# Side-chain requirements of a minibinder for FliE

A helical surface that mixes hydrocarbon with charged and hydrogen-bonding groups poses a double problem: a binder must cover the nonpolar patches without stranding polar atoms away from water. Such a site was presented by the flagellar hook-basal body complex protein FliE, from the Terrabacteria group, here paired with an 83-residue minibinder. All structures and outcomes were computed rather than measured, and the predictions may be mistaken.

Target sequence: MRIDAAALTSLEPVGPQPAKQNSSTSFGDLLANALGETNRLVHRADDLATRFAAGEPLDVHQVTIAMQEASTALALTLQVRNKLVEAYQEIMRITM

Starting binder: SKSEAFLKKMKAFVKEALPDEEIDATTKEGLDQVLDKLTARKLEKKAAAKGISPDDLSFGDKVEKANEAVLQFYNFIMKALAQ

The predicted pose of the binder on its target:
């Protein structure tokens, strides 16, 4: 019996879903969008932190919020990575 | 068995993507190594395009390439299970 692709699509991120959760959107698309959003938030936090350190008169609250958003997004994507690893191990355990 | 076929595909994927590495992809530690080394190759490629060392890439670049490695591995799993 083959391991069904649906078993791996149960590996959903813990946290916010991409805004484009329509009935035609695959889990692969949702995953790619979530990782892309994490990338955007981390790059924004990097940019703001660098500009702040260079002495630009940025609103500290904006910098703090950006860093917190990036941290939250990164934590959620690390959970996705861990769940993917766990799903792989389950596949290997069943096959062993 | 089908489990042996999946493992064979995984070993082929690792061999193709990481040809000089000897990694036991049947363990969590081995899979973490696969993802880490895929990330490292992507960082080397980006750094070379920028003319800098991979260590000099921003934190955002490093996260981005780690996420690309995760997606690459997910796509492999889905393709292998569909066969």

The binder's first helix and the loop after it lay near FliE Tyr88 and Met92, and its second helix faced Arg81 and Val85. Its third helix ran from FliE His43 past Leu35 to Phe27 and Ile91. A script chose the mutations, all in the binder, and each design was compared with the best one so far, the incumbent.

## The second helix and the length of the third

The first design changed leucine 31 to valine and glutamate 64 to glutamine. Leu31 had rested against FliE Val85 and Tyr88, while Glu64 touched Asn39 and hydrogen-bonded to His43. Predicted affinity was essentially unchanged, and the starting design remained the incumbent. Both replacements kept their contacts, suggesting that the His43 bond did not require a charged partner.

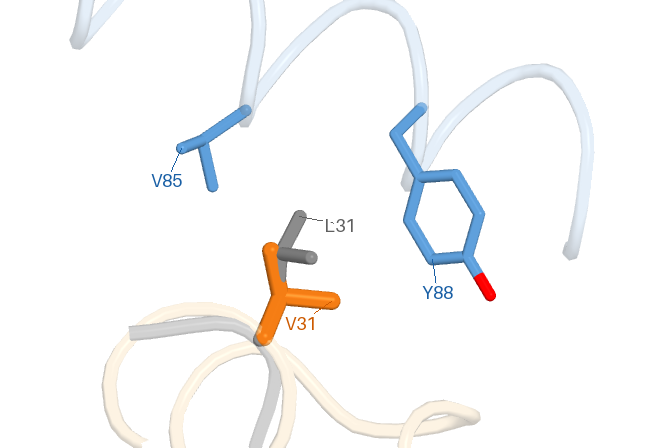
Leucine 31 to valine beside FliE Val85 and Tyr88, with the old side chain in gray, the new one in orange and target residues in blue. Only one of the repeated predictions is pictured each time, with dashes for its possible hydrogen bonds; some don't hold up in repeat predictions, and the text doesn't count them.

Asparagine 67 to lysine was paired with leucine 81 to valine. Asn67 had touched FliE Leu35 and hydrogen-bonded to Asn39, and Leu81 had met Ile91. This design scored far below the incumbent. No reliable binding geometry emerged, so its contacts could not be read. A long, charged lysine may have fitted poorly where a compact amide had served, although the valine could have contributed.

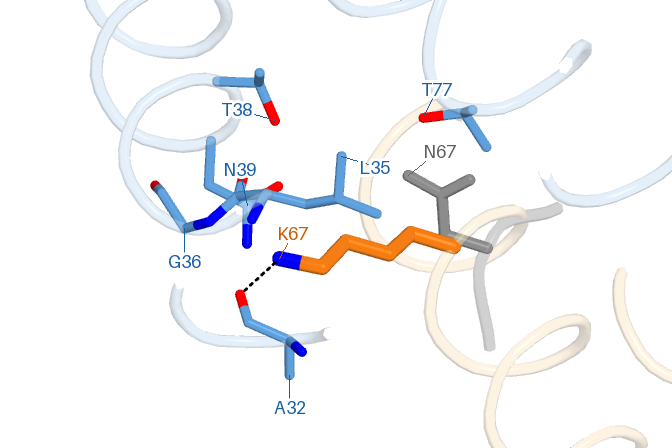
Asparagine 67 to lysine, with nearby FliE residues including Leu35, Thr38, Asn39 and Thr77.

Next came threonine 26 to alanine, in the loop against FliE Met92, and leucine 81 to tyrosine, beside Ile91. Computed binding went down. Tyr81 still reached Ile91, whereas Ala26 had no persistent contact with the target. Loss of the threonine, perhaps through its role in shaping the loop, was a possible cause that could not be separated from the tyrosine's added bulk.

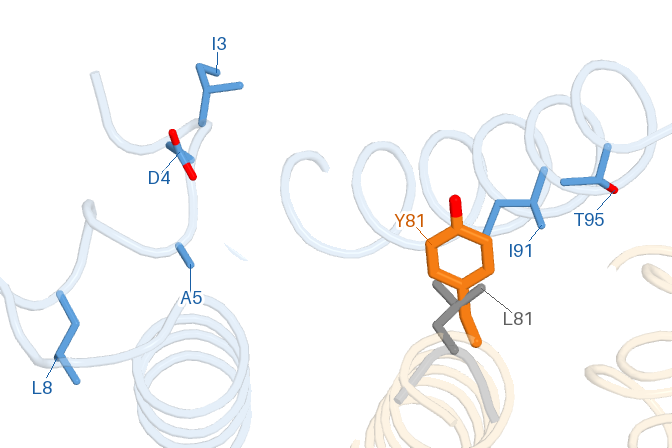
Leucine 81 to tyrosine, with FliE residues including Leu8, Ile91 and Thr95.

Leucine 31 to alanine shortened the side chain facing FliE Val85 and Tyr88, and methionine 78 to glutamate altered a third-helix position with no stable target contact. The pair was predicted to be advantageous and became the incumbent. Ala31 touched only Tyr88, Glu78 stayed unengaged, and binder Val70 gained a contact with FliE Leu35. A smaller residue may have let the helices settle differently, but neither mutation was tested alone.

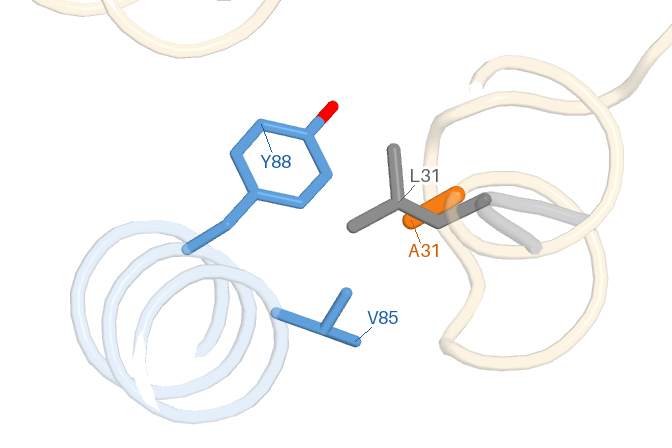
Leucine 31 to alanine, next to FliE Val85 and Tyr88.

With Ala31 and Glu78 carried forward, aspartate 61 to histidine was combined with isoleucine 77 to phenylalanine. Asp61 had only grazed FliE His43, and Ile77 had lain against Leu84 and Tyr88. Predicted affinity decreased. His61 made fuller contact with His43, and Phe77 reached Ala87, Tyr88 and Ile91, but both it and binder Phe73 were now clear of Leu84. The new ring may have disturbed the neighboring packing.

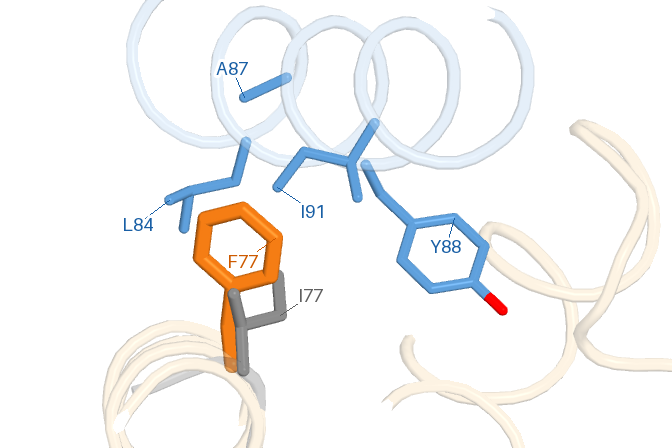
Isoleucine 77 to phenylalanine, among FliE Leu84, Ala87, Tyr88 and Ile91.

Another design carried threonine 26 to valine, at the contact with FliE Met92, and leucine 71 to valine, at the contact with FliE Leu31 and Ala32. It scored below the incumbent. Val26 retained Met92, but Val71 kept only Ala32, and binder Ile77 lost Leu84. Valine was plausibly too short at position 71, though removal of the Thr26 hydroxyl might also have mattered.

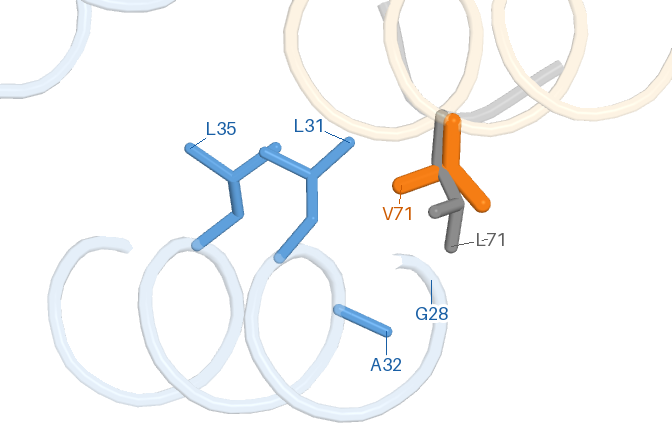
Leucine 71 to valine, facing FliE Gly28, Leu31, Ala32 and Leu35.

Glutamate 64 to aspartate shortened the partner of FliE Asn39 and His43, while leucine 81 to lysine placed a charge beside Ile91. The combination was predicted to be damaging. Asp64 still hydrogen-bonded to His43, and Lys81 merely brushed Ile91. Binder Tyr74 gained a hydrogen bond to the FliE Gly28 backbone, but the binder's Gly60 backbone lost its bond to Asp46. The shorter acid may have pulled that end of the helix out of position.

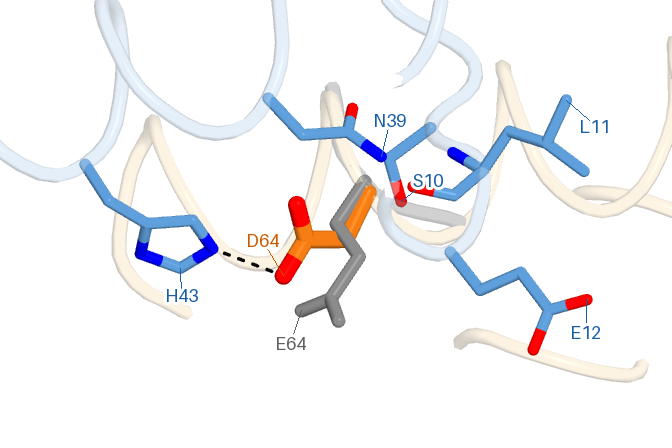
Glutamate 64 to aspartate near FliE Asn39 and His43, with the old binder superimposed on the new pose.

## The Tyr88 face and the Val42 patch

Alanine 31 to leucine restored the original residue against FliE Tyr88, alongside phenylalanine 73 to tyrosine at a position touching Leu84 and Tyr88. Predicted affinity was lower. Binder Leu31 and Lys28 regained Val85, while Tyr73 and Ile77 both lost Leu84. The result was consistent with a preference for alanine at position 31, but a hydroxyl in nonpolar surroundings could equally have been responsible.

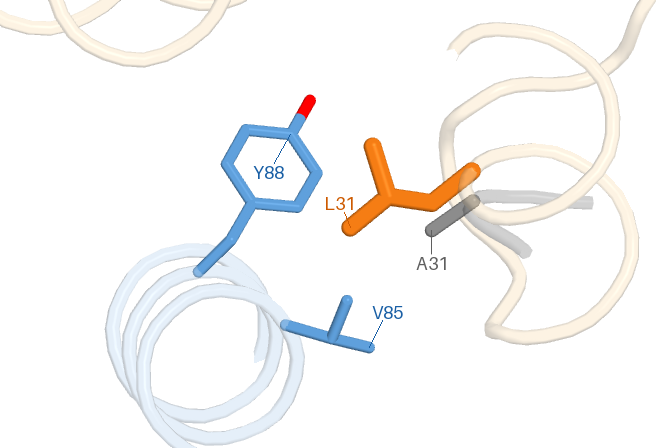
Alanine 31 to leucine, beside FliE Val85 and Tyr88.

Alanine 31 to methionine, again opposite FliE Tyr88, was accompanied by valine 63 to serine, where the valine had covered FliE Val42 and Leu74. Computed binding went down. Met31 reached no additional target residue, and Ser63 made only glancing contact with the valine's two partners. A small hydroxyl side chain probably covered this hydrophobic patch poorly, with bulk at position 31 a possible further cost.

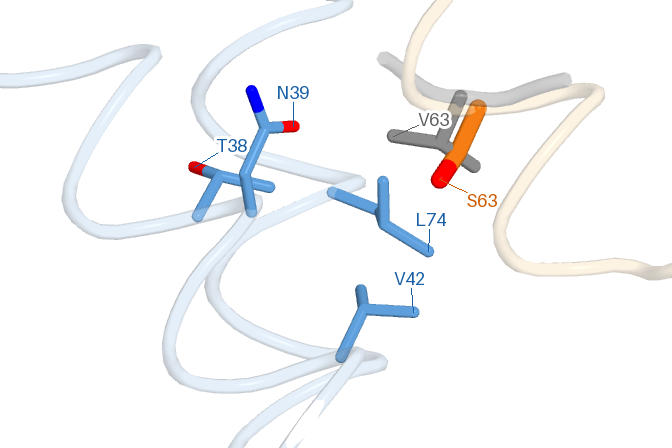
Valine 63 to serine, with FliE Thr38, Asn39, Val42 and Leu74.

Phenylalanine 59 to asparagine and asparagine 67 to phenylalanine exchanged two third-helix residues. Phe59 had covered FliE Val42 and Leu74, and Asn67 had touched Leu35 while bonding to Asn39. Predicted affinity decreased sharply. Asn59 scarcely reached Val42 and Asp46, and Phe67 lay against Leu35, Thr38 and Thr77 without the hydrogen bond. The exchange seemed to mismatch both sites, uncovering hydrocarbon at one and depriving an amide of its partner at the other.

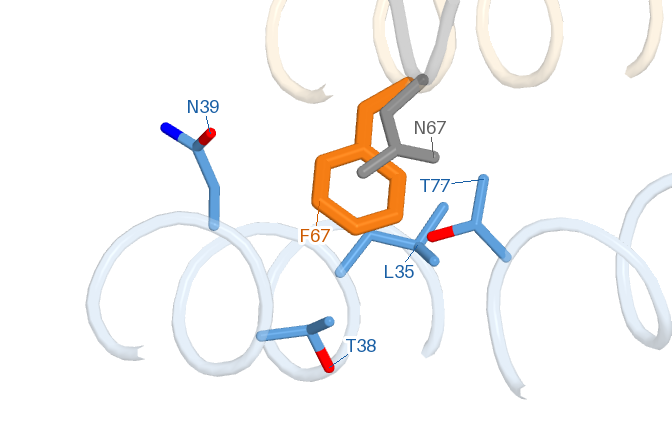
Asparagine 67 to phenylalanine, among FliE Leu35, Thr38, Asn39 and Thr77.

## The rim and the aromatic contacts

Aspartate 61 to glutamate, at the fringe of FliE His43, was tested with tyrosine 74 to alanine. Tyr74 had spanned FliE Phe27, Gly28, Leu31 and Leu84. The design scored below the incumbent. Glu61 remained marginal, and Ala74 kept only Leu84. Binder Glu78 formed hydrogen bonds to the backbone of FliE Phe27 and Gly28, which apparently did not make up for the missing ring.

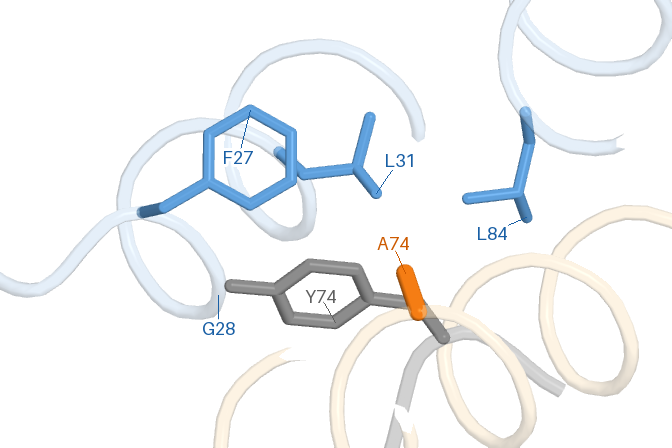
Tyrosine 74 to alanine, with FliE Phe27, Gly28, Leu31 and Leu84.

Aspartate 61 to asparagine neutralized the residue skirting FliE His43, and leucine 81 to histidine replaced the one against Ile91. Both together were predicted to be tolerated, without displacing the incumbent. Asn61 lightly touched His43 and Asp46, and His81 had no lasting target contact. The leucine's contact with Ile91 therefore looked dispensable, which cast more suspicion on the mutations that had accompanied earlier changes at position 81.

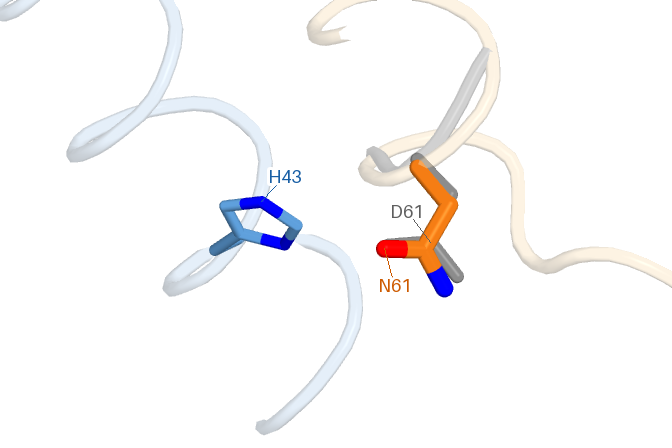
Aspartate 61 to asparagine, near FliE His43.

Methionine 10 to isoleucine, in the first helix against FliE Tyr88, was joined by glutamate 64 to glutamine, opposite Asn39 and His43. Computed binding held about level, and the incumbent stayed. Ile10 added a contact with Met92 while binder Phe6 lost Tyr88, perhaps an even trade. Gln64 again preserved the His43 hydrogen bond, suggesting that reach mattered more than charge there.

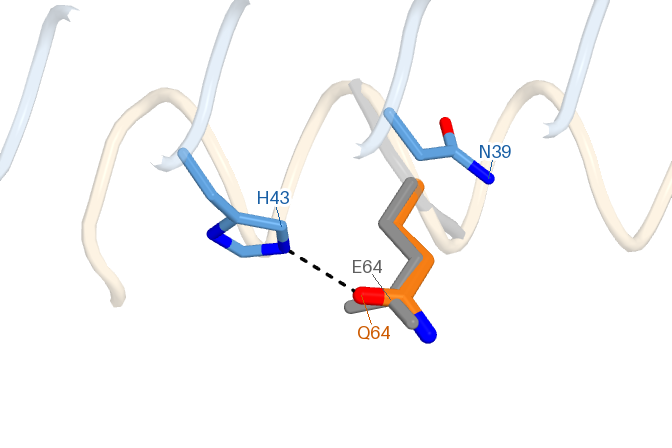
Glutamate 64 to glutamine, with FliE Asn39 and His43.

Leucine 7 to phenylalanine and alanine 25 to phenylalanine introduced two rings. Leu7 had touched FliE Met92, and the Ala25 backbone had hydrogen-bonded to Tyr88. The design scored about the same as the incumbent and was not adopted. Both interactions persisted, and neither ring found a new partner. A bond made by the backbone was presumably fairly indifferent to the side chain.

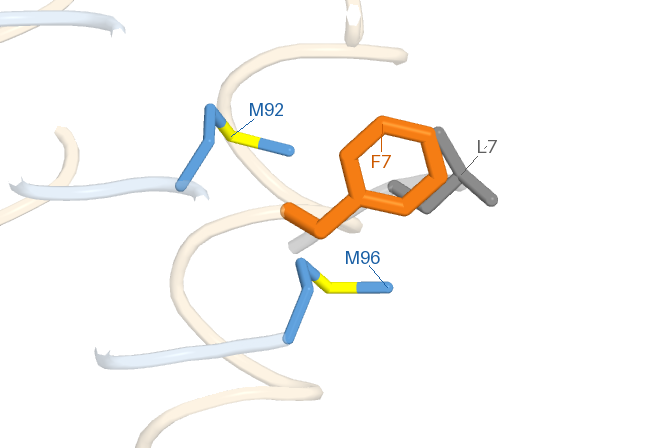
Leucine 7 to phenylalanine, near FliE Met92 and Met96.

Phenylalanine 73 to tryptophan enlarged the ring against FliE Leu84 and Tyr88, while tyrosine 74 to leucine removed the one spanning Phe27, Gly28, Leu31 and Leu84. Predicted affinity was lower. Trp73 kept both partners, but Leu74 reached only Phe27 and Leu84, and the distant bond from binder Glu64 to His43 disappeared. Like alanine, leucine seemed unable to cover the tyrosine's whole patch, although the tryptophan may also have shifted the helix.

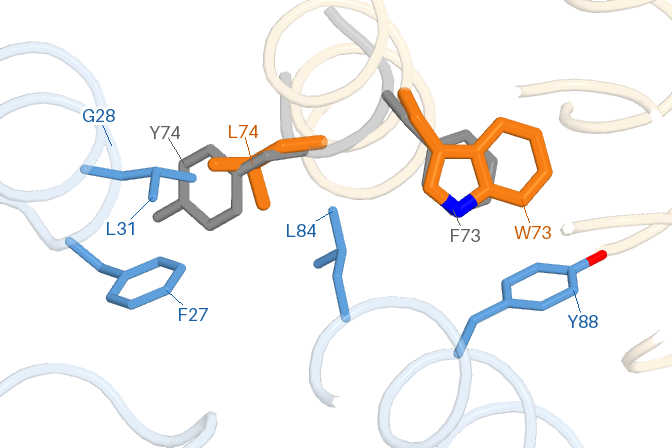
Tyrosine 74 to leucine and phenylalanine 73 to tryptophan, with FliE Phe27, Gly28, Leu31, Leu84 and Tyr88.

## Around Arg81

Lysine 28 to serine was combined with valine 70 to aspartate. Lys28 had lain along FliE Gln89, and Val70 against FliE Leu35 and Arg81. These mutations were predicted to be damaging. Ser28 hardly reached Gln89. Asp70 touched Leu84 and formed a salt bridge with Arg81 but gave up Leu35, while binder Asp32 lost its own bridge and Phe73 and Ile77 left Leu84. The new ion pair probably did not repay the cost of drawing a carboxylate out of water.

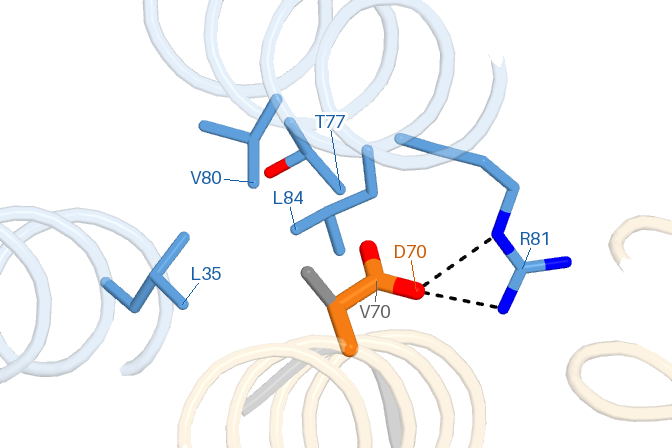
Valine 70 to aspartate, among FliE Leu35, Thr77, Val80, Arg81 and Leu84.

Aspartate 32 to glutamate lengthened a salt-bridge partner of FliE Arg81, and valine 70 to isoleucine enlarged the residue between FliE Leu35 and Arg81. Predicted affinity increased, making this design the incumbent. Glu32 lay against Val85 without the salt bridge, and Ile70 kept both of the valine's partners. Binder Asn67 gained a hydrogen bond to FliE Thr77 and Glu64 fitted more closely against His43, although a few nonpolar contacts elsewhere lapsed. Better filling by isoleucine was a plausible explanation, but the two mutations were not separated.

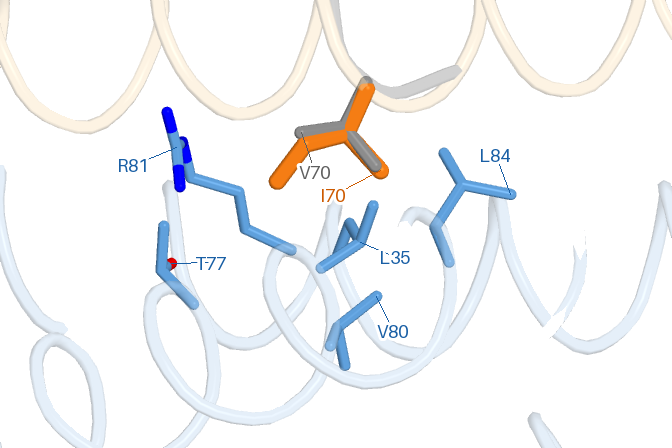
Valine 70 to isoleucine, with FliE Leu35, Thr77, Val80, Arg81 and Leu84.

On that background, leucine 35 to glutamate was paired with isoleucine 77 to aspartate. Binder Leu35 had only skimmed FliE Arg81 and Val85, and Ile77 had rested on Tyr88. Computed binding went down steeply, and the incumbent was retained. The binder shifted on the target: Glu35 and Glu32 formed salt bridges with Arg81, Asp36 lost its bridge, and Asp77 made no sustained contact. Binder Ser3 also lost its hydrogen bond to the FliE Thr95 backbone. Two charges in place of hydrocarbon may have disrupted the interface or the binder's own core.

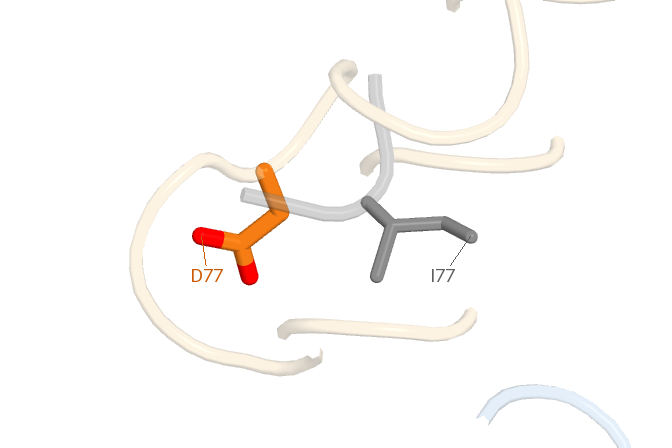
Isoleucine 77 to aspartate, with the old binder superimposed on the new pose and no FliE residue close enough to be drawn.

## The whole interface

The best design carried leucine 31 to alanine, aspartate 32 to glutamate, valine 70 to isoleucine and methionine 78 to glutamate. Its predicted affinity was far higher than that of the starting binder, and its interface was modelled with confidence.

Final binder: SKSEAFLKKMKAFVKEALPDEEIDATTKEGAEQVLDKLTARKLEKKAAAKGISPDDLSFGDKVEKANEAILQFYNFIEKALAQ

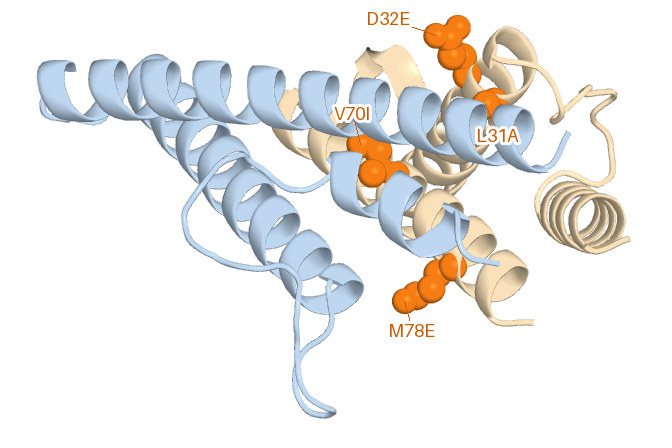
The final complex, with FliE in pale blue, the binder in pale orange and side chains that differ from the start as orange spheres.

Because mutations came in pairs, preferences at single positions remained inferences. The predictions favored a largely nonpolar third helix: Phe59 and Val63 over the FliE Val42 patch, Ile70 between FliE Leu35 and Arg81, Leu71 reaching FliE Leu31, Phe73 and Ile77 against Tyr88, and the broad ring of Tyr74 across the Phe27 patch. Within that stripe they favored a compact amide at position 67, bonding to FliE Asn39 and Thr77, and glutamate or glutamine at position 64 for His43.

Elsewhere, the favored combination had a small residue at binder position 31 together with Glu78, Glu32 against FliE Val85, Asp36 paired with Arg81, and Thr26 retained in the loop. Positions 7, 10, 25, 61 and 81 each accepted a substitution with little predicted change. The predictions argued against shrinking the nonpolar residues at 59, 63, 71 and 74, placing a bulky side chain at 67, or trading hydrocarbon for acids at 35, 70 and 77, even where a new salt bridge to FliE Arg81 resulted.